Reading a nanobody interface on a DUF386 domain-containing protein

The target is a DUF386 domain-containing protein from the Bacteroidota/Chlorobiota group, and the binder is a nanobody of 118 residues. Both chains are numbered sequentially along the sequences shown.

Target sequence: MYGGATAPPFFFNIKTKASYMILDKLEHHATYAGLGENLKKGFEWLANTYTLDTPEGKYAIDGDEVYAIVTSYKTKPYSEGEFESHKKYLDIQYIPEGEEMICVTGLEHLIPKTDFDFEKDIVFYTGDGEPIRLPEGYFMVLFPQDGHKPGIMTGSERLGVKKVVVKVRC

Starting nanobody sequence: QVQLQESGGGLVQAGGSLRLSCAASGSTFSRLNFGWYRQAPGKEREFVAAITIRGSTDYADSVKGRFTISRDNAKNTVYLQMNSLKPEDTAVYYCAVADYFADSDLYWGQGTQVTVSS

Co-folded model of the target and the binder:
Amino acid sequence: MYGGATAPPFFFNIKTKASYMILDKLEHHATYAGLGENLKKGFEWLANTYTLDTPEGKYAIDGDEVYAIVTSYKTKPYSEGEFESHKKYLDIQYIPEGEEMICVTGLEHLIPKTDFDFEKDIVFYTGDGEPIRLPEGYFMVLFPQDGHKPGIMTGSERLGVKKVVVKVRC
Amino acid sequence: QVQLQESGGGLVQAGGSLRLSCAASGSTFSRLNFGWYRQAPGKEREFVAAITIRGSTDYADSVKGRFTISRDNAKNTVYLQMNSLKPEDTAVYYCAVADYFADSDLYWGQGTQVTVSS
């Protein structure tokens, strides 16, 4: 027995969630300052405090509201990557050295593999997404609705990347 | 809203096979991603397999090589072929879908019992 309203919703833009990731050079960060005070703090830390000499680790920018994670790794094949999303924080993912692909898609195209992990602020998914190149000197802002598979090789080899992820409380 | 109806569960001896079906209605089937999940007594619900609208598939490590997920858009049905069944596969199996215009929560079927005897 089929039940409930079954017709697709009448699709006008008023009811459509638009999924926006942002991709730009770090030097253009001021363009996005008006999106929120926490996001502005994150960008200012990247532009004015972070340097290539900053050691790997976790850095408080504004307590739990804004913090950064500095890491290095080798990129990986698409098949080794995993789609993820975050609910409590958005990401500014910045590449000071190296490059990678980040595959991005809206959550409606993904099937969760895990429950929401409240402590780690993460869900993992199965799905497919559009590979987007994140070059050296660029950042990508990934909002909670942006399912993303980071750290993917741009070519045929696993290459070194330095990455700074700024977590910005929503 | 989508409606999901699982079938095909039952009792089977270890080493045997079952095919689960999930019939979907109330939405455009070819635009939905589907998953199979299972819950054994006293355990958390766990991911088993998924299939995307593009036909890409993924499997939990515990079932890789034994289970196959597929979809038939003409019949609005998703299948889980389960071969080489083990007692550890005993669980209630659930079909799930993400609703395009809802929160990120999965939309679940009622479940179908699979029991694998030694």
């Amino acid at each position: 027995m089929y039940g409930g309203a079954t017709a697709p919703p009448f699709f006008f833009n008023i009811k459509t969630k638009a999924s926006y990731m942002i991709l730009d050079k770090l030097e253009h960060h001021a363009t996005y300052a008006g999106l929120g005070e926490n996001l502005k703090k994150g960008f200012e830390w990247l532009a004015n405090t972070y340097t290539l000499d900053t050691p790997e680790g976790k850095y408080a920018i504004d307590g739990d509201e804004v913090y950064a994670i500095v890491t290095s790794y080798k990129t990986k094949p698409y098949s080794e990557g995993e789609f993820e999303s975050h609910k409590k924080y958005l990401d500014i993912q910045y590449i000071p050295e190296g490059e990678e692909m980040i595959c991005v898609t809206g959550l409606e195209h993904l099937i969760p593999k895990t429950d929401f992990d409240f402590e780690k602020d993460i869900v993992f998914y199965t799905g497919d997404g559009e590979p987007i190149r994140l070059p050296e000197g660029y950042f990508m802002v990934l909002f909670p609705q942006d399912g993303h598979k980071p750290g993917i090789m741009t070519g045929s080899e696993r290459l070194g990347v330095k990455k700074v992820v700024v977590k910005v409380r929503c | 809203q989508v409606q999901l109806q699982e079938s095909g569960g039952g009792l089977v001896q270890a080493g045997g096979s079952l095919r689960l079906s999930c019939a979907a209605s109330g939405s455009t089937f070819s635009r939905l991603n589907f998953g199979w999940y299972r819950q054994a007594p006293g355990k958390e619900r766990e991911f088993v397999a998924a299939i995307t609208i593009r036909g890409s598939t993924d499997y939990a490590d515990s079932v890789k090589g034994r289970f196959t997920i597929s979809r038939d858009n003409a019949k609005n049905t998703v299948y889980l072929q389960m071969n080489s069944l083990k007692p550890e596969d005993t669980a209630v199996y659930y079909c799930a879908v993400a609703d395009y215009f809802a929160d990120s929560d999965l939309y679940w079927g009622q479940g179908t019992q699979v029991t694998v005897s030694s």

Each verdict below, like each structure, is a prediction model's reading of the interface and not a laboratory measurement.

The starting nanobody sits on a patch built mostly from target loops, with a short helical stretch at Leu107, Glu108 and His109. At the center is the target's Ile111, touched by the binder's Asn33, Tyr37 and Ala50. Asn33 also hydrogen-bonds to the backbone of the target's His109, and Tyr37 to that of Pro112. Around this greasy center the target is charged. The binder's Asp58 forms a salt bridge with the target's Lys113, while its Thr52 hydrogen-bonds to the target's Asp128 and its Arg54 lies against that same residue. In CDR3, the binder's Tyr100 rests on the target's Glu108 and its Leu106 on Pro112. One awkward spot is the binder's Glu44, which sits near the target's Asp115 with the same charge.

Each variant is compared with the template, meaning the best design so far.

1. What happens if two polar residues of CDR2 become isoleucine together, T52I and S56I? The pair is predicted to be beneficial, and this variant becomes the template. Thr52 lay against the target's Gly127 and hydrogen-bonded to Asp128; Ile52 gives up that hydrogen bond and rests on Thr126 and Gly127 instead. Ser56 had only a faint contact with Asp128, whereas Ile56 lies firmly against it. A likely reason is that the larger, non-polar side chains cover more of this loop, though the two changes cannot be credited separately here.

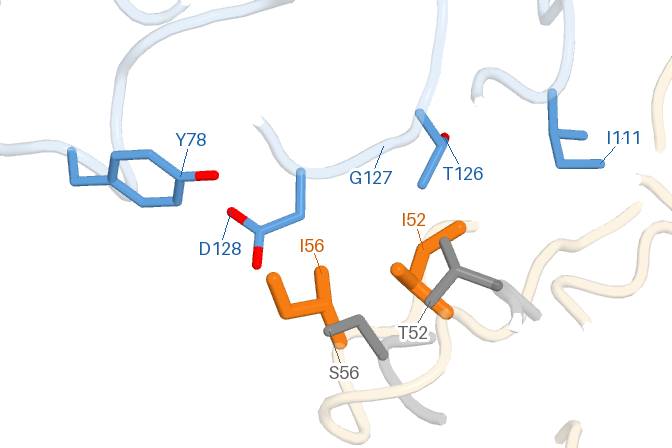
Close-up of T52I and S56I, with the old side chains gray, the new ones orange and the target's residues blue, including Thr126, Gly127 and Asp128. These views use one predicted model apiece and draw its polar contacts as dashes; only those that persist from model to model count as bonds in the text.

2. In CDR3, how does an arginine compare with the tyrosine at position 100, the change Y100R? It outperforms the template in silico and is carried forward. In the template, Tyr100 rests on the target's His109; Arg100 lies against Glu108. The whole pose shifts as well, and the binder's Asp103 gains a salt bridge with the target's Lys17. Placing a positive side chain beside a negative glutamate plausibly helps, but the shift means the benefit may not come from that contact alone.

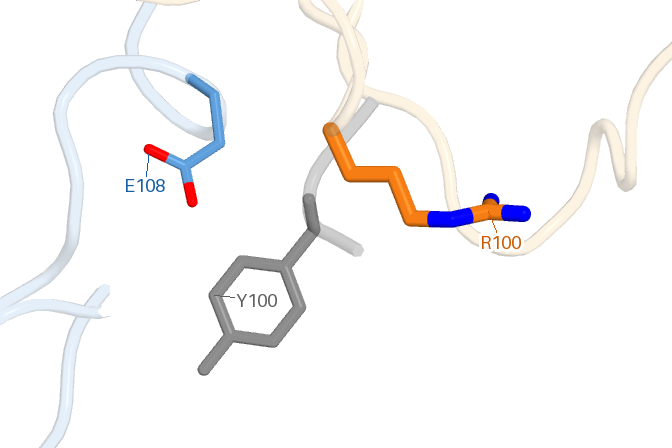
Close-up of Y100R beside the target's Glu108, with the old binder laid onto the new pose.

3. Can CDR1 take a negative charge at position 33 while position 100 becomes aromatic, N33E with R100F? The variant falls far behind in the prediction, so the template stands. Asn33 had hydrogen-bonded to the backbone of the target's His109 and touched Ile111, and Arg100 had rested on Glu108. For the new pair the model settles on no reliable placement, so there are no new contacts to interpret. Both changes remove polar or charged groups that suited their neighbors, and nothing here shows which one does the damage.

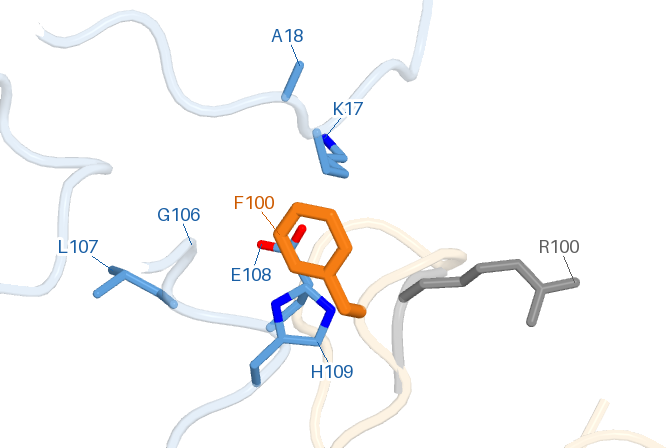
Close-up of R100F, with the variant laid onto the earlier design's pose near the target's Glu108 and His109.

4. If position 100 keeps its positive charge but changes shape, as in R100K, does the prediction move? It is predicted to be neutral, and the template is kept. Lys100 only grazes the target's Glu108, where Arg100 lay against it, and the salt bridge between the binder's Asp103 and the target's Lys17 disappears. Since the score of the interface hardly changes, neither contact looks decisive. The shared positive charge may be what matters at this position.

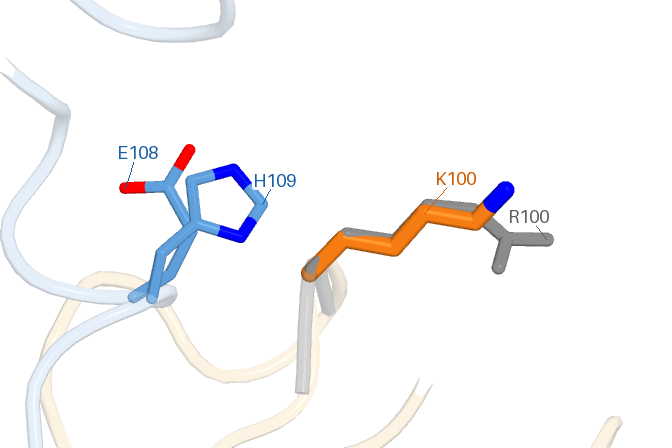
Close-up of R100K, with the target's Glu108 and His109.

5. What does the asparagine in CDR1 contribute, if N33T swaps it for a smaller polar residue? The change is computed to be strongly unfavorable, and the template is unchanged. Asn33 makes a hydrogen bond to the backbone of the target's His109 and also touches Ile111. With Thr33 the prediction no longer gives a trustworthy pose, so its contacts cannot be read. Threonine is polar too, which suggests that polarity alone is not enough and that the larger amide side chain of asparagine suits this spot.

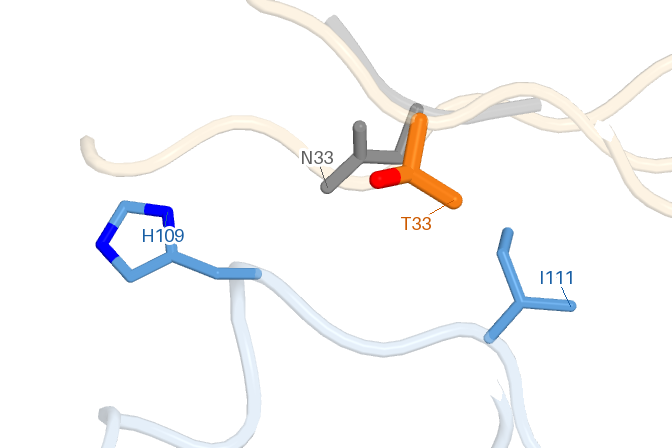
Close-up of N33T, with the target's His109 and Ile111.

6. Would a large aromatic side chain serve in CDR2 where a small acid now stands, the change D58W? Predicted affinity is far lower, and the variant is set aside. Asp58 is busy in the template: it forms a salt bridge with the target's Lys113, hydrogen-bonds to Thr126 and rests against both. Trp58 leaves the model without a dependable pose. Tryptophan carries no charge to pair with the lysine and is much bulkier, and either difference could explain the loss.

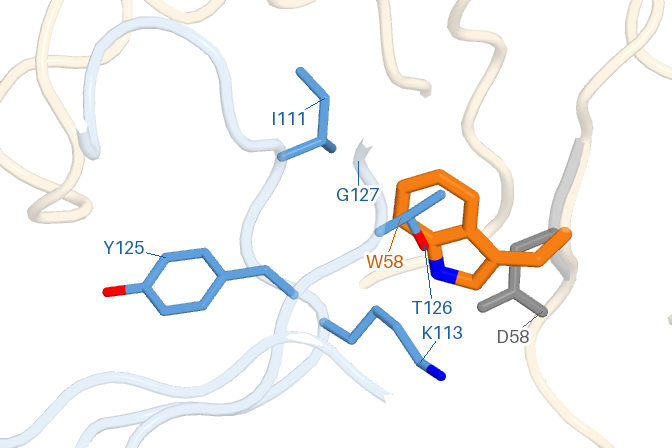
Close-up of D58W, with the variant laid onto the earlier design's pose near the target's Lys113 and Thr126.

7. Also in CDR2, does R54M show whether length without charge is sufficient at position 54? The variant underperforms in silico by a wide margin, so the template remains. Arg54 forms a salt bridge with the target's Asp128; Met54 merely brushes that residue. The binder's Asp103 also loses its salt bridge with the target's Lys17, but R100K lost that one at no predicted cost. The more probable cause is therefore the missing positive charge opposite Asp128.

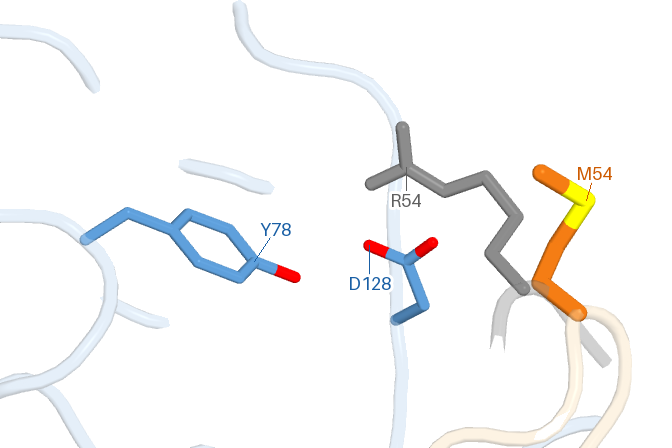
Close-up of R54M, with the target's Tyr78 and Asp128.

8. How does the interface respond when CDR1 gains an acid and CDR2 returns to a small polar residue, G35D with I52S? This pair is predicted to be highly deleterious and is not kept. Gly35 had only a slight contact with the target's Ile111, while Ile52 covered Thr126 and Gly127. The variant has no pose firm enough to show new contacts. A charged side chain near a greasy isoleucine and a smaller, polar residue at 52 are both plausible faults, and the pair does not separate them.

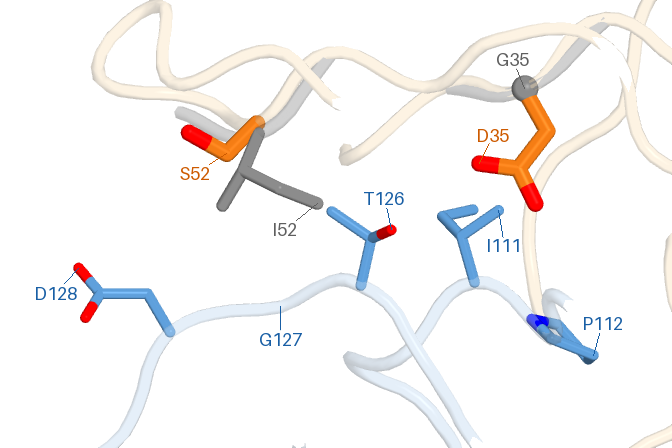
Close-up of G35D and I52S, with the variant laid onto the earlier design's pose near the target's Ile111, Thr126 and Gly127.

9. What if CDR2 receives a positive charge at position 52 and CDR3 loses a negative one at position 99, I52R with D99N? The variant comes out far behind in the prediction, and the template holds its place. Ile52 had rested on the target's Thr126 and Gly127, and Asp99 had just grazed Glu108. No stable pose is predicted for the new pair. Swapping a greasy side chain for a long charged one may disrupt the CDR2 contact, but the share belonging to D99N stays unknown.

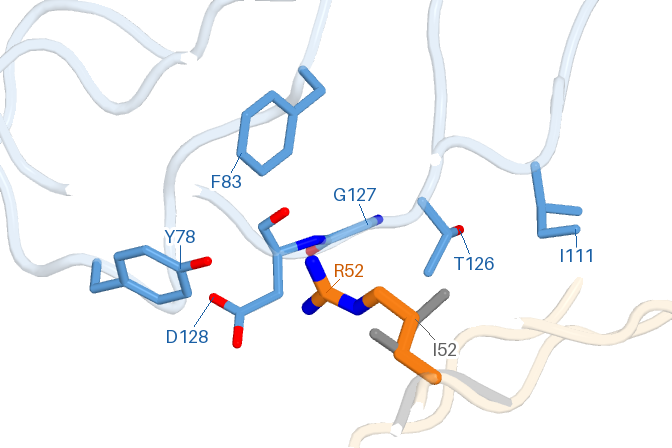
Close-up of I52R, with the variant laid onto the earlier design's pose near the target's Thr126, Gly127 and Asp128.

10. Does position 99 prefer a non-polar residue to its acid, as D99I asks? The change is computed to be favorable, and this variant becomes the new template. Asp99 had little contact with the target's Glu108. Ile99 lies against the target's Phe12, and its backbone hydrogen-bonds with the backbone of Glu108. The pose shifts: the binder's Ala98 now touches the target's Leu110 and its Asp105 touches Leu107, though Asp105 also comes near the like-charged Glu108, and the Asp103 salt bridge with Lys17 is lost. Non-polar isoleucine next to phenylalanine is a sensible match, and removing an acid near Glu108 may help too.

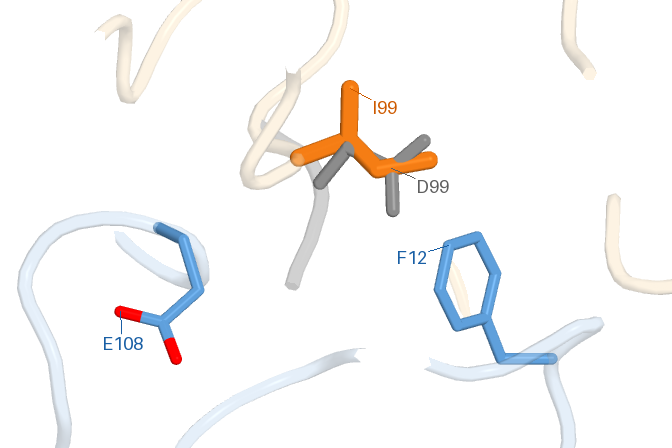
Close-up of D99I beside the target's Phe12 and Glu108, with the old binder laid onto the new pose.

11. With the new CDR3 in place, is threonine at position 52 still inferior to isoleucine, or does I52T now do as well? It comes out behind in the prediction, by a clear but not drastic margin, and the template is retained. Thr52 regains a hydrogen bond to the target's Asp128 and keeps Gly127, but gives up Thr126. The pose shifts, Ile56 leaves Asp128, and Ala98 gains contact with Ile111. Here position 52 is tested alone, and the larger non-polar side chain appears worth more than the extra hydrogen bond.

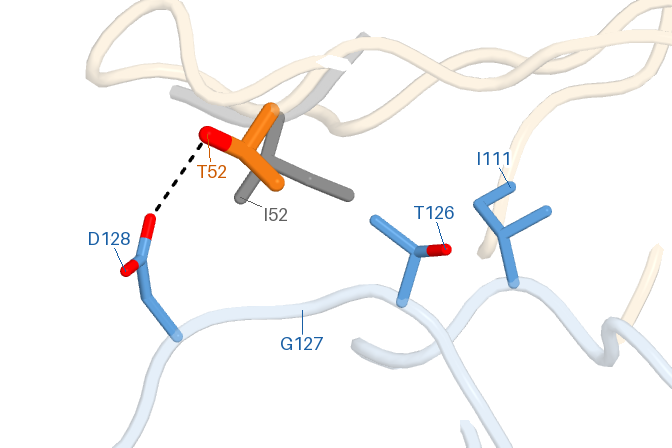
Close-up of I52T, with the target's Ile111, Thr126, Gly127 and Asp128.

12. In CDR1, what does adding a hydroxyl to the ring at position 34 do, the change F34Y? It is predicted to be neutral, and the template stays as it was. Phe34 has only a marginal contact with the target's Ile111, and Tyr34 has the same. The two residues are similar in size and both aromatic, so the small difference in polarity seems not to matter here.

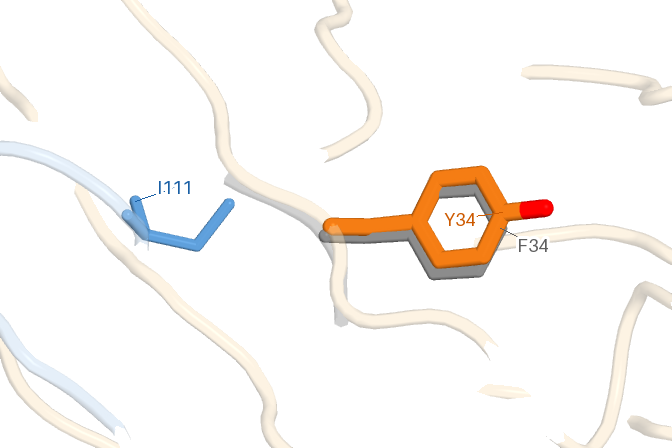
Close-up of F34Y, with the target's Ile111.

13. And if the threonine at position 28, also in CDR1, is trimmed to serine by T28S? Predicted affinity is essentially unchanged, so the template is not replaced. Thr28 rests on the target's Phe12, while Ser28 has no lasting contact with the target. Other contacts go too: the binder's Ala98 leaves Leu110, its Arg100 leaves Glu108, and its Glu44 is no longer close to the like-charged Asp115. The contacts do not explain why so many losses cost nothing, although relief at Glu44 could offset some of them.

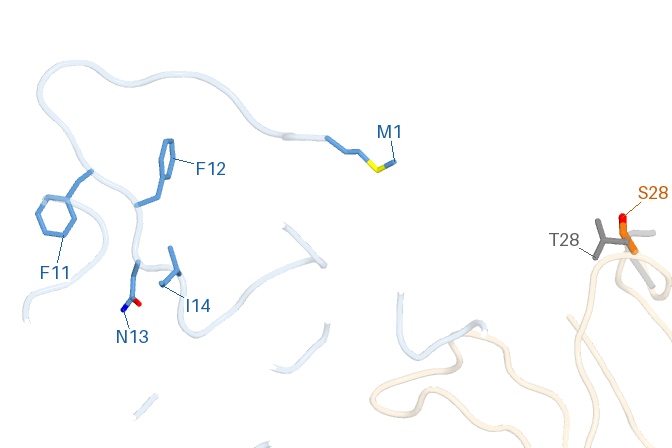
Close-up of T28S, with the target's Phe11, Phe12 and Asn13 among the residues drawn.

14. Position 34 accepts a second aromatic ring; does it accept proline, the change F34P? The variant is predicted to be severely deleterious, and the template is kept. Phe34 hardly meets the target, at Ile111 only, so lost contact is a poor explanation. The prediction offers no reliable pose for Pro34. Since tyrosine was tolerated, the position probably needs a large aromatic side chain, perhaps to support the binder's own loop.

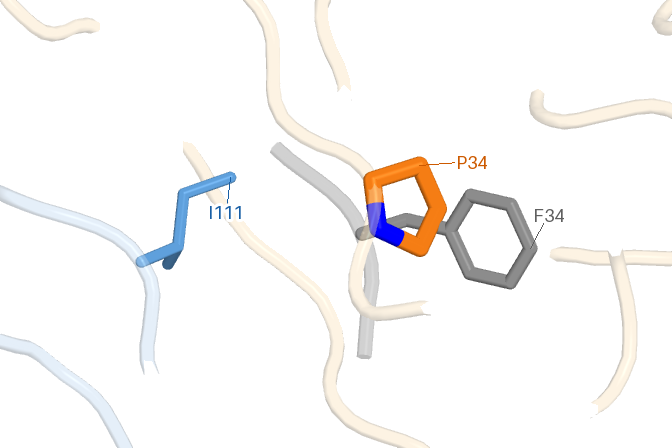
Close-up of F34P, with the target's Ile111.

15. At position 99 in CDR3, would another non-polar residue do, if I99P puts proline there? It underperforms the template heavily in silico and is dropped. Ile99 touches the target's Phe12 and shares a backbone hydrogen bond with Glu108; Pro99 loses both and only skims Glu108. The pose shifts, so that the binder's Tyr37 leaves Ile111 and its Ala98 leaves His109 and Leu110. Being non-polar is evidently not sufficient, and the smaller proline seems a poor replacement for isoleucine.

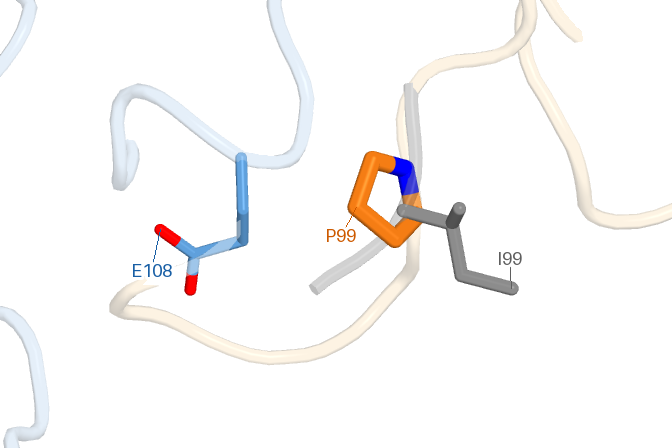
Close-up of I99P beside the target's Glu108, with the old binder laid onto the new pose.

16. What if a greasier CDR1 residue accompanies threonine in CDR2, T28I with I52T? The pair is computed to be unfavorable, to a plain rather than extreme degree, and the template does not change. Ile28 finds no steady partner on the target, where Thr28 had Phe12. Thr52 hydrogen-bonds to Asp128 and touches Gly127, but loses Thr126, and Ile56 again leaves Asp128. The pose shifts, bringing the binder's Asp58 near the like-charged Glu82 and its Ala98 onto Ile111. I52T alone was already unfavorable, so it could account for the result; the effect of T28I remains unresolved.

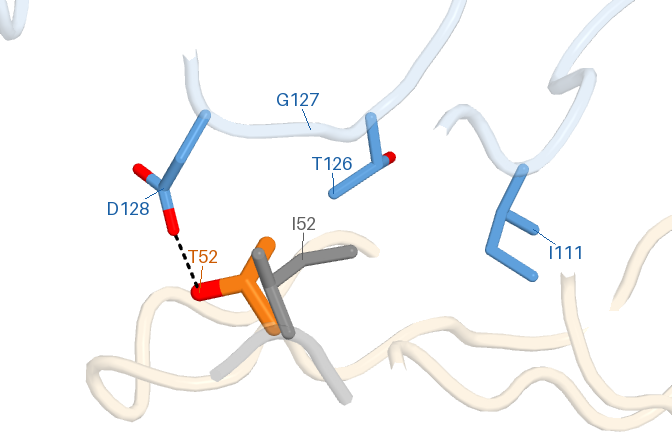
Close-up of I52T from the variant that also carries T28I, with the target's Thr126, Gly127 and Asp128.

17. Finally for CDR1, can the glycine at position 35 carry even a small side chain, as in G35S? Predicted affinity drops sharply, and the template is retained. Gly35 makes only slight contact with the target's Ile111, and Ser35 yields no dependable pose. Serine is small and uncharged, so the likely problem is simply a lack of room, which would also fit the poor showing of the pair containing G35D.

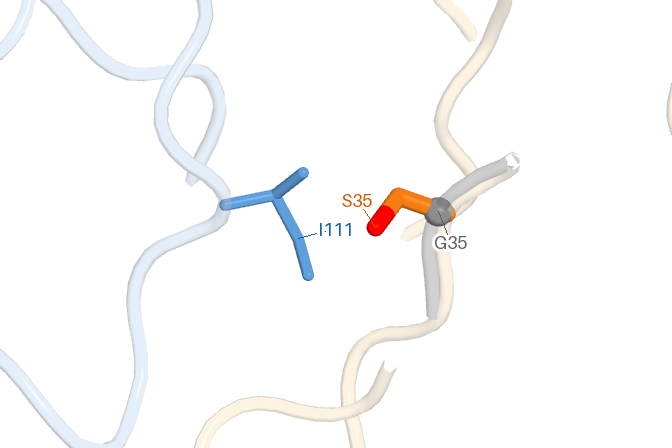
Close-up of G35S, with the variant laid onto the earlier design's pose near the target's Ile111.

The best design overall is the variant from paragraph 10. It carries T52I, S56I, D99I and Y100R, and is predicted to be far better than the starting nanobody.

Final nanobody sequence: QVQLQESGGGLVQAGGSLRLSCAASGSTFSRLNFGWYRQAPGKEREFVAAIIIRGITDYADSVKGRFTISRDNAKNTVYLQMNSLKPEDTAVYYCAVAIRFADSDLYWGQGTQVTVSS

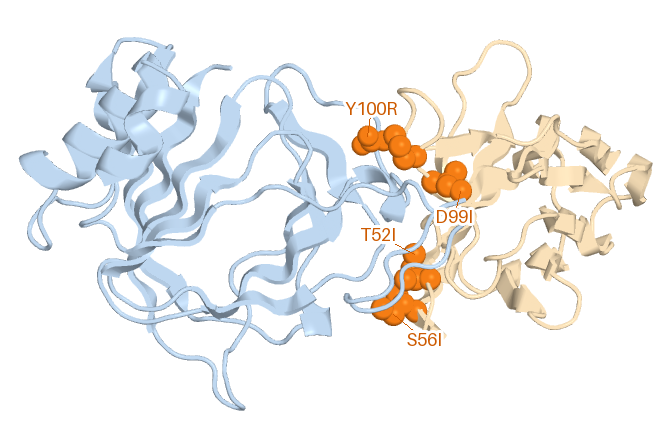
The whole final complex, with the target pale blue, the binder pale orange and the side chains that differ from the start shown as orange spheres.

What does this target want from a binder? The predictions favor a greasy center with well-matched charges around it. At the center, the target's Ile111 is met by the binder's Asn33, Tyr37, Phe47 and Ala50. Asn33 should stay, since threonine there is strongly unfavorable; glutamate also fails, but only alongside another change. Gly35 is best left without a side chain, and position 34 should keep an aromatic one.

Along the loop at Thr126 to Asp128, the predictions favor isoleucine at position 52 over threonine, a preference seen with position 52 tested alone. Serine and arginine did badly there only in pairs, so their own effects are uncertain. Ile56 arrived together with Ile52, and its separate value is not established.

The charged positions call for opposite charges. Arg54 faces the target's Asp128 and should not give way to methionine; Asp58 faces Lys113 and should not become tryptophan. At position 100, beside Glu108, arginine and lysine are predicted to be equivalent, and arginine is preferred to tyrosine.

Position 99 favors isoleucine, which reaches Phe12, over aspartate and especially over proline. Position 28 is more forgiving, at least toward serine. The salt bridge to Lys17 seems dispensable, because it vanished in a neutral variant and in a beneficial one. A contact is therefore worth keeping when its loss lowers the prediction, and not merely because it appears in a model.